Q: The target is an anti-sigma factor antagonist from Actinoplanes: MEVVQDRVGDEGYAADSTRITVHAMGGASVVRIIGDLDLAVADRLRTTLEPAIARCPWVIVDLGRAGAVDSVGLGVLVAARQAARRKDGDVLLAATPPFVTSVLRAARLDAVFTTFDTVPRAITFALARG
The starting antibody Fv is: VH: EVQLVQSGAEVKKPGASVKVSCKASGYDFTLVLIYWVRQAPGQGLEWIGEIDPWETRTNFNEKFKSRATLTVDTSTSTAYLELSSLRSEDTAVYYCARFGIEPYWGQGTLVTVSS VL: DIQMTQSPSSLSASVGDRVTITCKASQNKWSLLAWFQQKPGKAPKGLIYSATSLQSGVPSRFSGSGSGTDFTLTISSLQPEDFATYYCQQIYSERWTFGQGTKVEIK

Predicted structure:
């Protein structure tokens, strides 16, 4: 009997890469990122964010356990935000570590994203506006 | 339905510690802050602190920071407040709550500190 | 630091009266204000959250309004079970701020 490996079964590819989990909370989705946000995870992050935005245009990206963030990772977040904004929602950033805040500022994205110290506060914001 | 169920009343002597539990049900415990508030007899509500159950990040009213500890156990969806070095003025009903979205309060835990 | 000032601190009213309680924040940030009711010996009960949203199971005679720094709880026709103390509460910059309470008493 042949066991069909799913995309999570790609641990050989993801052994030193980011974990991404999705959580629904009312009219918002929380996408938790544990690890780096870079080229290696860009397609997986995009294919996670697109369905989340389709379900509900209020998406919170939890960066509390994020590792390094590069321009490719930021590009995915920007594209997701644009998609959410077209549906009158937004992509909100939560628990942003100081180094990620510095990366956002250097890329002049600190005024583009609404950021929160915690996921629960971002959820409150999203549900109040949705 | 959302519920916050707290542990029972405590009687303590000055200098002791107390640990109050708050079991949450009916929602994803890791997505909502748990707040701790107390109310001394005949007084208003006084914020003690809050905990993010996922990151375990806490924030405290400065008055309590040196004596209060907030913890969670996500496997049982339970939050804990521990208050040490108790004094008679710590006699109060202690509440856990969630806010920022549809609010819910625990039923309260009376802590009496007397010699 | 955000201060929440409720007005009045107490009021006397009759069954059927329209009651208005105000809560003023010292700074404008978000409409995260909540209103709750507390009767002696009981846990607080949520009424309104996010300034205007009625909590499940709360009678429609309760309404919240306002934004920015000025918020109002209205009871359109006071009932015998509404004699209680009412509190506003807001989170701002990771700090909880409570109003001092408004006691609604029978006239």
């Amino acid at each position: 009997m042949e066991v069909v490996q799913d995309r999570v079964g790609d641990e050989g590819y993801a052994a030193d890469s980011t974990r991404i989990t999705v959580h629904a909370m009312g009219g918002a989705s929380v996408v938790r990122i544990i690890g780096d946000l870079d080229l290696a995870v860009a397609d997986r992050l995009r294919t996670t964010l697109e369905p989340a935005i389709a379900r509900c245009p209020w998406v919170i990206v939890d960066l509390g356990r994020a590792g390094a963030v590069d321009s490719v990772g930021l590009g995915v977040l920007v594209a997701a935000r644009q998609a959410a904004r077209r549906k009158d929602g937004d992509v909100l950033l939560a628990a942003t570590p100081p180094f990620v805040t510095s990366v956002l500022r250097a890329a002049r994205l600190d005024a583009v994203f609404t950021t929160f110290d915690t996921v629960p506060r971002a959820i409150t914001f999203a549900l109040a506006r949705g | 339905e959302v519920q916050l169920v707290q542990s029972g009343a405590e009687v303590k002597k000055p200098g002791a510690s107390v640990k109050v539990s708050c079991k949450a049900s009916g929602y994803d415990f890791t997505l909502v802050l748990i707040y701790w508030v107390r109310q001394a007899p005949g007084q208003g509500l006084e914020w003690i602190g809050e905990i993010d159950p996922w990151e375990t990040r806490t924030n405290f009213n400065e008055k309590f920071k040196s004596r209060a500890t907030l913890t969670v156990d996500t496997s049982t969806s339970t939050a804990y407040l521990e208050l040490s070095s108790l004094r008679s003025e710590d006699t109060a009903v202690y509440y856990c709550a969630r806010f920022g979205i549809e609010p819910y309060w625990g039923q309260g835990t009376l802590v009496t500190v007397s010699s | 630091d955000i201060q929440m000032t409720q007005s009045p601190s107490s009021l006397s009213a009759s069954v059927g009266d329209r009651v208005t309680i105000t809560c003023k924040a010292s700074q404008n940030k978000w409409s995260l204000l909540a209103w709750f009711q507390q009767k002696p010996g009981k846990a607080p009960k949520g009424l309104i959250y996010s300034a205007t949203s009625l909590q499940s199971g709360v009678p429609s005679r309760f309404s919240g309004s306002g934004s920015g720094t000025d918020f109002t709880l209205t009871i359109s026709s006071l009932q015998p079970e509404d004699f209680a103390t009412y509190y506003c509460q807001q989170i701002y910059s990771e700090r909880w701020t409570f109003g001092q309470g408004t006691k609604v008493e029978i006239k």
How does it sit?

A: All structures and binding changes here are model predictions, not observations. H: and L: mark the antibody's heavy and light chains, each numbered sequentially; unprefixed residues are the target's.

H:Leu31 lies against His23, Met25, Val30 and Ile123, where strands meet a helix. H:Thr30 hydrogen-bonds to Arg32, and H:Trp54 rests on Arg32 and Arg65. Along the helix, H:Leu33 touches Pro120, H:Glu50 pairs with Arg121, and the H:Gly100 backbone hydrogen-bonds to Thr124. H:Glu55 is near Asp62, and L:Glu94 near Asp117. This design is the first template, the running best on which each step builds.

Q: What does H:Leu31→Arg/H:Arg57→Lys do?

A: It is predicted to bind far more weakly, with no reliable pose. Arginine brings charge into leucine's largely nonpolar patch, plausibly a poor match, while H:Arg57 had hydrogen-bonded to the Asp117 backbone. This pair cannot separate the two effects.

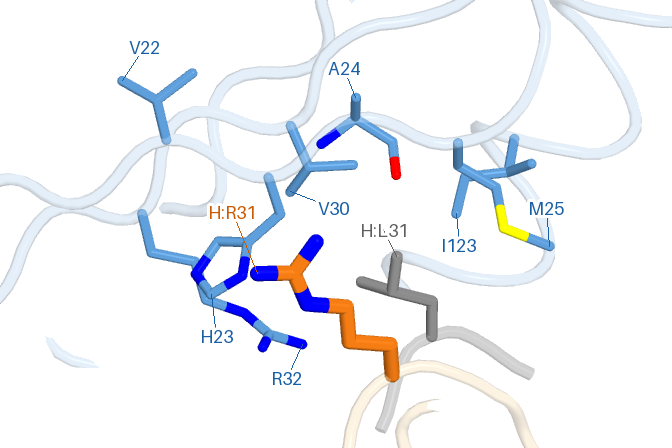
H:Leu31→Arg overlaid on the template's pose near His23, Met25, Val30 and Ile123, with the old side chain gray, the new one orange and target residues blue. The close-ups each come from a single predicted structure, whose polar contacts are dashed; the text counts only contacts that most of the models share.

Q: And H:Leu31→Pro/H:Leu33→Ile?

A: This scores far below the template, and its placement is uncertain. Proline constrains the backbone and has less reach toward Met25 and Ile123; isoleucine branches closer to the backbone than the leucine touching Pro120. Either could disturb the loop's fit.

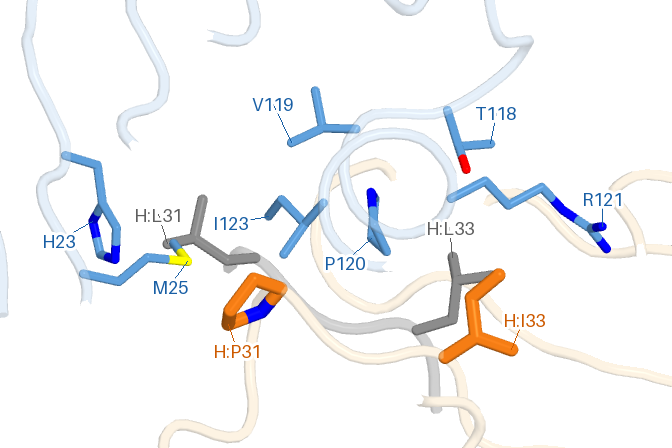
H:Leu31→Pro/H:Leu33→Ile with Met25, Pro120 and Ile123.

Q: What about H:Arg57→Lys/L:Glu94→Ser?

A: Predicted binding is stronger, and this becomes the template. Lysine gives up the backbone hydrogen bond and only grazes Asp117. Serine brushes Arg121 and removes a negative charge near Asp117, so relief of repulsion may explain the gain. Lysine's presence here also points toward H:Arg31 as the first step's problem.

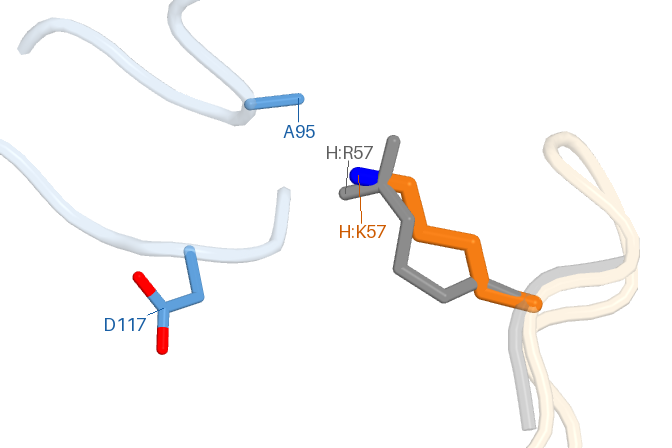
H:Arg57→Lys beside Ala95 and Asp117.

Q: How does H:Ile101→Asn/L:Ser94→His fare?

A: It is expected to be a much weaker binder, without a dependable pose. Asparagine puts a polar amide where isoleucine lay against Met25, probably sacrificing hydrophobic contact. Histidine also adds bulk near Arg121.

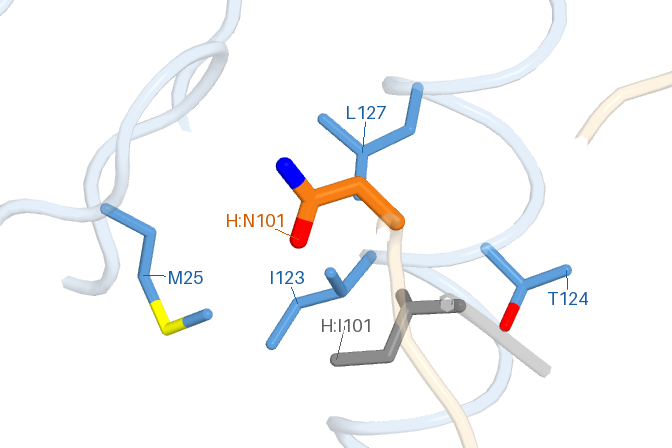
H:Ile101→Asn among Met25, Ile123, Thr124 and Leu127.

Q: Next, H:Glu50→Asp/H:Ile101→Phe?

A: The pair is computed to be highly unfavorable, leaving the binding geometry unresolved. Aspartate keeps the charge but may be too short for the salt bridge to Arg121. Phenylalanine stays hydrophobic, yet its ring may not fit isoleucine's place against Met25.

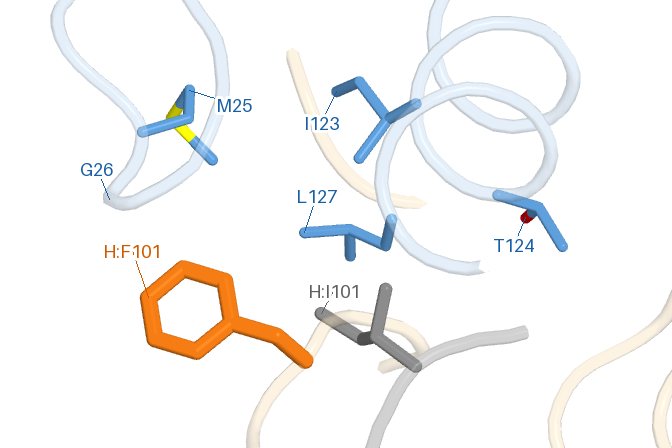
H:Ile101→Phe near Met25, Ile123 and Leu127.

Q: What happens with H:Asp28→Thr/H:Trp54→Asp?

A: Predicted binding is much weaker, and the model cannot settle on a pose. H:Asp28 only skimmed His23, whereas H:Trp54 lay against Arg32 and Arg65, with a backbone hydrogen bond to the latter. Arginines stack well on aromatic rings, and a complementary charge may not replace that surface.

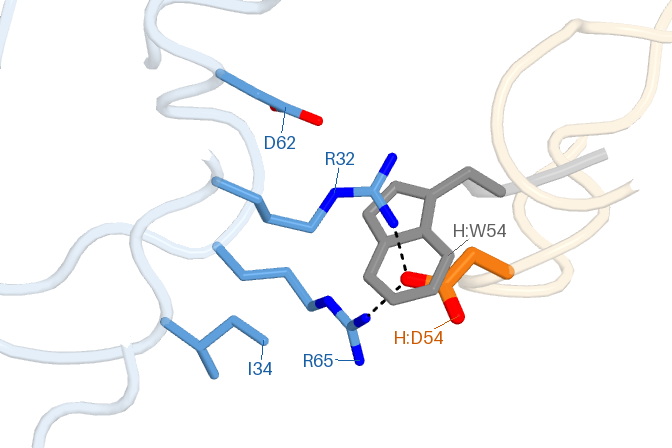
H:Trp54→Asp with Arg32, Asp62 and Arg65.

Q: And H:Leu33→Trp/H:Glu55→Asn?

A: It scores well below the template, with no trustworthy placement. Tryptophan may be too large for leucine's spot on Pro120. In this template H:Glu55 forms a salt bridge with Arg65 despite neighboring Asp62, and neutral asparagine would remove both attraction and repulsion.

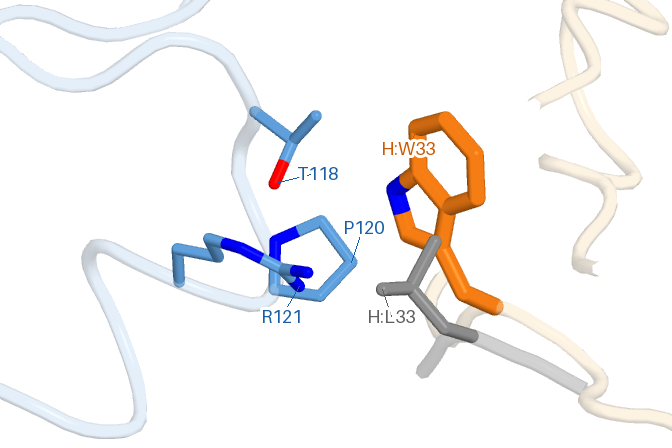
H:Leu33→Trp overlaid on the template's pose by Thr118, Pro120 and Arg121.

Q: What of H:Glu50→Asn/H:Glu55→Asn?

A: This is predicted to bind much more weakly, and no clear pose emerges. The glutamates paired with Arg121 and Arg65, respectively. Short, uncharged amides cannot keep those salt bridges, a likely cost.

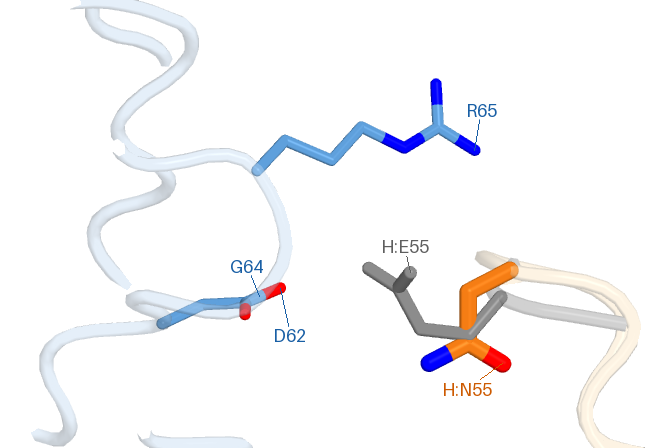
H:Glu55→Asn overlaid on the template's pose near Asp62, Gly64 and Arg65.

Q: How about H:Leu31→Met/L:Leu32→Arg?

A: These mutations are computed to be strongly unfavorable, with the antibody's position in doubt. Methionine is nonpolar but lacks leucine's branched shape against Val30 and Ile123. Arginine introduces charge where L:Leu32 met Thr124. Either could be responsible.

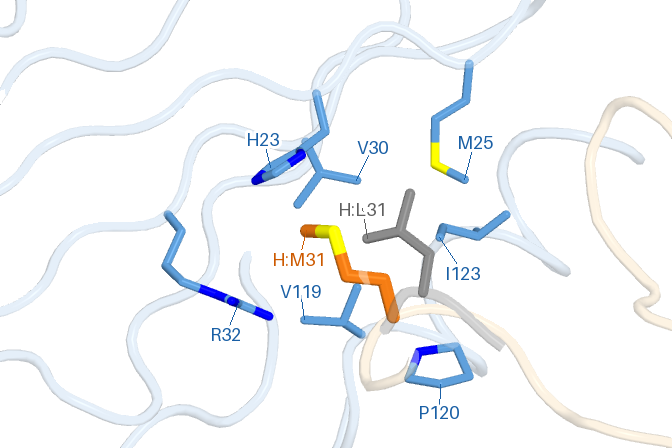
H:Leu31→Met among His23, Met25, Val30 and Ile123.

Q: And H:Leu31→Phe/H:Glu55→Ser?

A: A far weaker binder is expected, again lacking a credible pose. A rigid ring may crowd leucine's site between the strands and helix, while serine forfeits the Arg65 salt bridge and offers little surface in return.

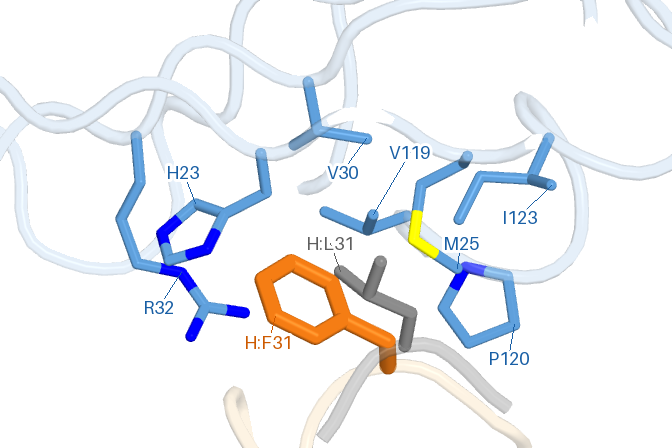
H:Leu31→Phe beside His23, Met25, Val30 and Ile123.

Q: What comes of H:Trp54→Glu/H:Gly100→Leu?

A: The variant scores far below the template and cannot be placed reliably. Glutamate removes the ring lying on Arg32 and Arg65. Leucine adds a side chain where glycine's backbone comes close enough to hydrogen-bond with Thr124, possibly forcing them apart.

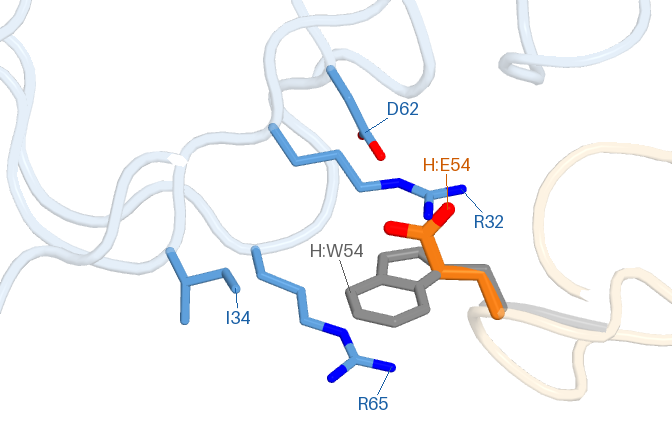
H:Trp54→Glu overlaid on the template's pose with Arg32, Asp62 and Arg65.

Q: What does H:Tyr35→Trp/H:Trp54→Met do?

A: Predicted binding is far weaker, and the pose is indeterminate. H:Tyr35 hydrogen-bonded to Arg121, and tryptophan lacks its hydroxyl. Methionine, like both acids tried at H:54, offers the arginines no flat face, suggesting that the ring matters, although each replacement came with another mutation.

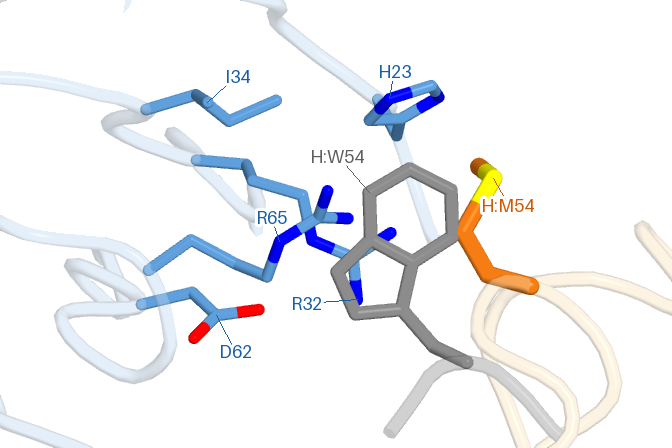
H:Trp54→Met near Arg32, Ile34 and Arg65.

Q: And H:Glu55→Tyr/L:Trp30→Tyr?

A: This is predicted to bind more tightly and is carried forward. H:Tyr55 trades the Arg65 salt bridge for hydrogen bonds to Asp62 and the Gly64 backbone, and nestles against Asp62, Gly64, Arg65 and Ala95. It removes the like-charge pairing while supplying a surface that asparagine and serine lack. L:Trp30, initially against Phe125, has no persistent target contact in the preceding template, nor does its replacement. H:Tyr55 is therefore the likelier contributor, though it is not tested alone.

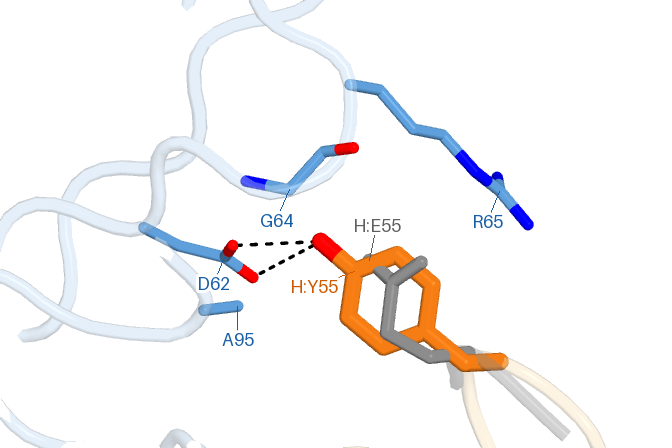
H:Glu55→Tyr with Asp62, Gly64, Arg65 and Ala95.

Q: How does H:Leu33→Phe/L:Trp96→Gly fare?

A: It scores above the template and replaces it. Phenylalanine extends leucine's Pro120 contact to Thr118 and Arg121, and H:Asp52 now touches Pro120 too. A single ring may fill this space better than isoleucine or the larger tryptophan, though their partner mutations cloud the comparison. Neither residue at L:96 holds a lasting target contact, so contacts cannot explain its role.

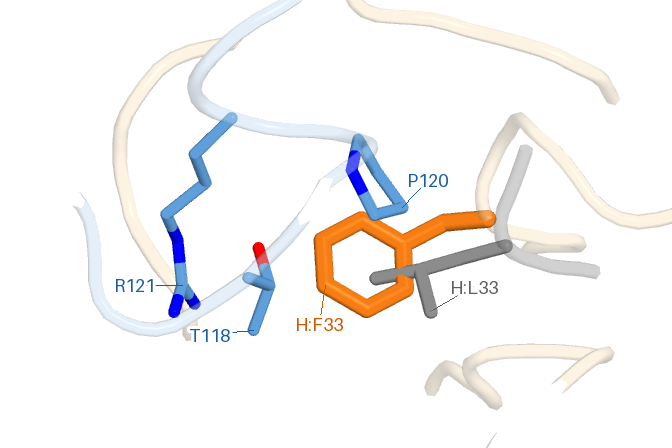
H:Leu33→Phe beside Thr118, Pro120 and Arg121.

Q: What about H:Tyr27→Leu/H:Thr30→Ile?

A: It is expected to be a much weaker binder, with no convincing pose. Leucine removes the ring resting on Met25. H:Thr30 hydrogen-bonded to Arg32 through both backbone and side chain, and isoleucine has no hydroxyl to sustain the latter bond.

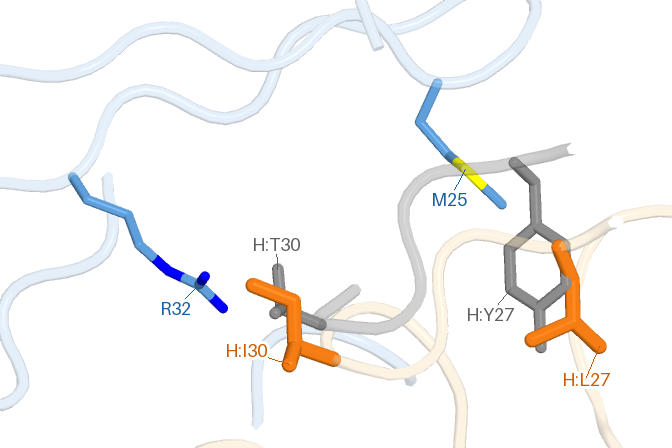
H:Tyr27→Leu/H:Thr30→Ile with Met25 and Arg32.

Q: And H:Leu31→Ile/H:Val32→Ala?

A: Predicted binding is weaker, so the template stays. Isoleucine keeps His23, Met25 and Ile123 but loses Val30. Alanine gives up valine's contact with Met25 and only grazes Pro120. H:Asp52 also loses its contact with Pro120, and H:Trp54 no longer rests on Arg65, suggesting that small shape changes loosen the neighboring loop's fit.

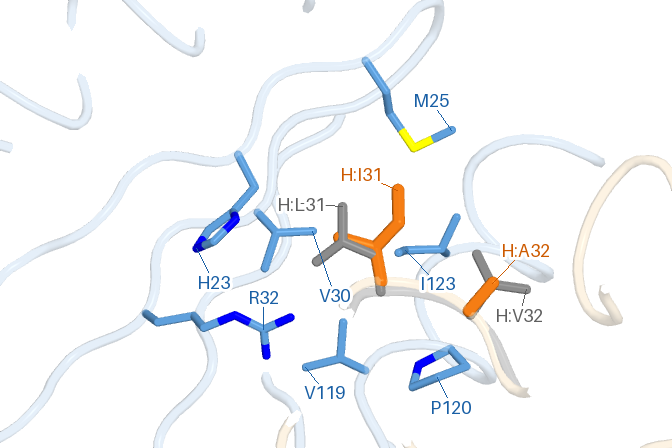
H:Leu31→Ile/H:Val32→Ala near His23, Met25, Val30, Pro120 and Ile123.

Q: Which design is best overall?

A: The one carrying H:Leu33→Phe/H:Glu55→Tyr/H:Arg57→Lys/L:Trp30→Tyr/L:Glu94→Ser/L:Trp96→Gly. It scores far above the start, and its interface is modelled with confidence.
Its sequence is: VH: EVQLVQSGAEVKKPGASVKVSCKASGYDFTLVFIYWVRQAPGQGLEWIGEIDPWYTKTNFNEKFKSRATLTVDTSTSTAYLELSSLRSEDTAVYYCARFGIEPYWGQGTLVTVSS VL: DIQMTQSPSSLSASVGDRVTITCKASQNKYSLLAWFQQKPGKAPKGLIYSATSLQSGVPSRFSGSGSGTDFTLTISSLQPEDFATYYCQQIYSSRGTFGQGTKVEIK

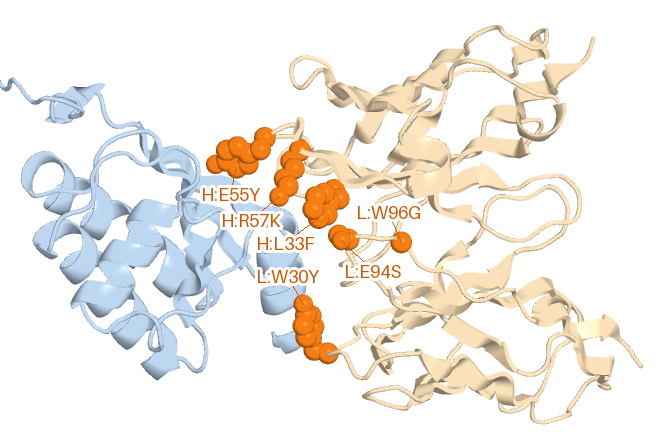
The final complex, target pale blue and binder pale orange, with side chains that differ from the start as orange spheres.

Q: What does this target want from a binder?

A: The predictions favor close nonpolar packing around Met25: leucine at H:31, also reaching His23, Val30 and Ile123, flanked by H:Tyr27, H:Val32 and H:Ile101, which extends to Leu127. They favor aromatics nearby: phenylalanine at H:33 over Pro120, tryptophan at H:54 against Arg32 and Arg65, and tyrosine at H:55, whose hydroxyl suits Asp62. The polar anchors are H:Thr30 to Arg32, H:Glu50 to Arg121 and the H:Gly100 backbone to Thr124. The light chain adds L:Leu32 on Ala128 and L:Tyr92 on Thr124.

They argue against acids beside Asp62 or Asp117, polar or reshaped side chains around Met25, losing the H:54 ring, shortening or neutralizing H:Glu50, and adding bulk at H:100. Because every step pairs two mutations, these preferences for individual positions remain inferences.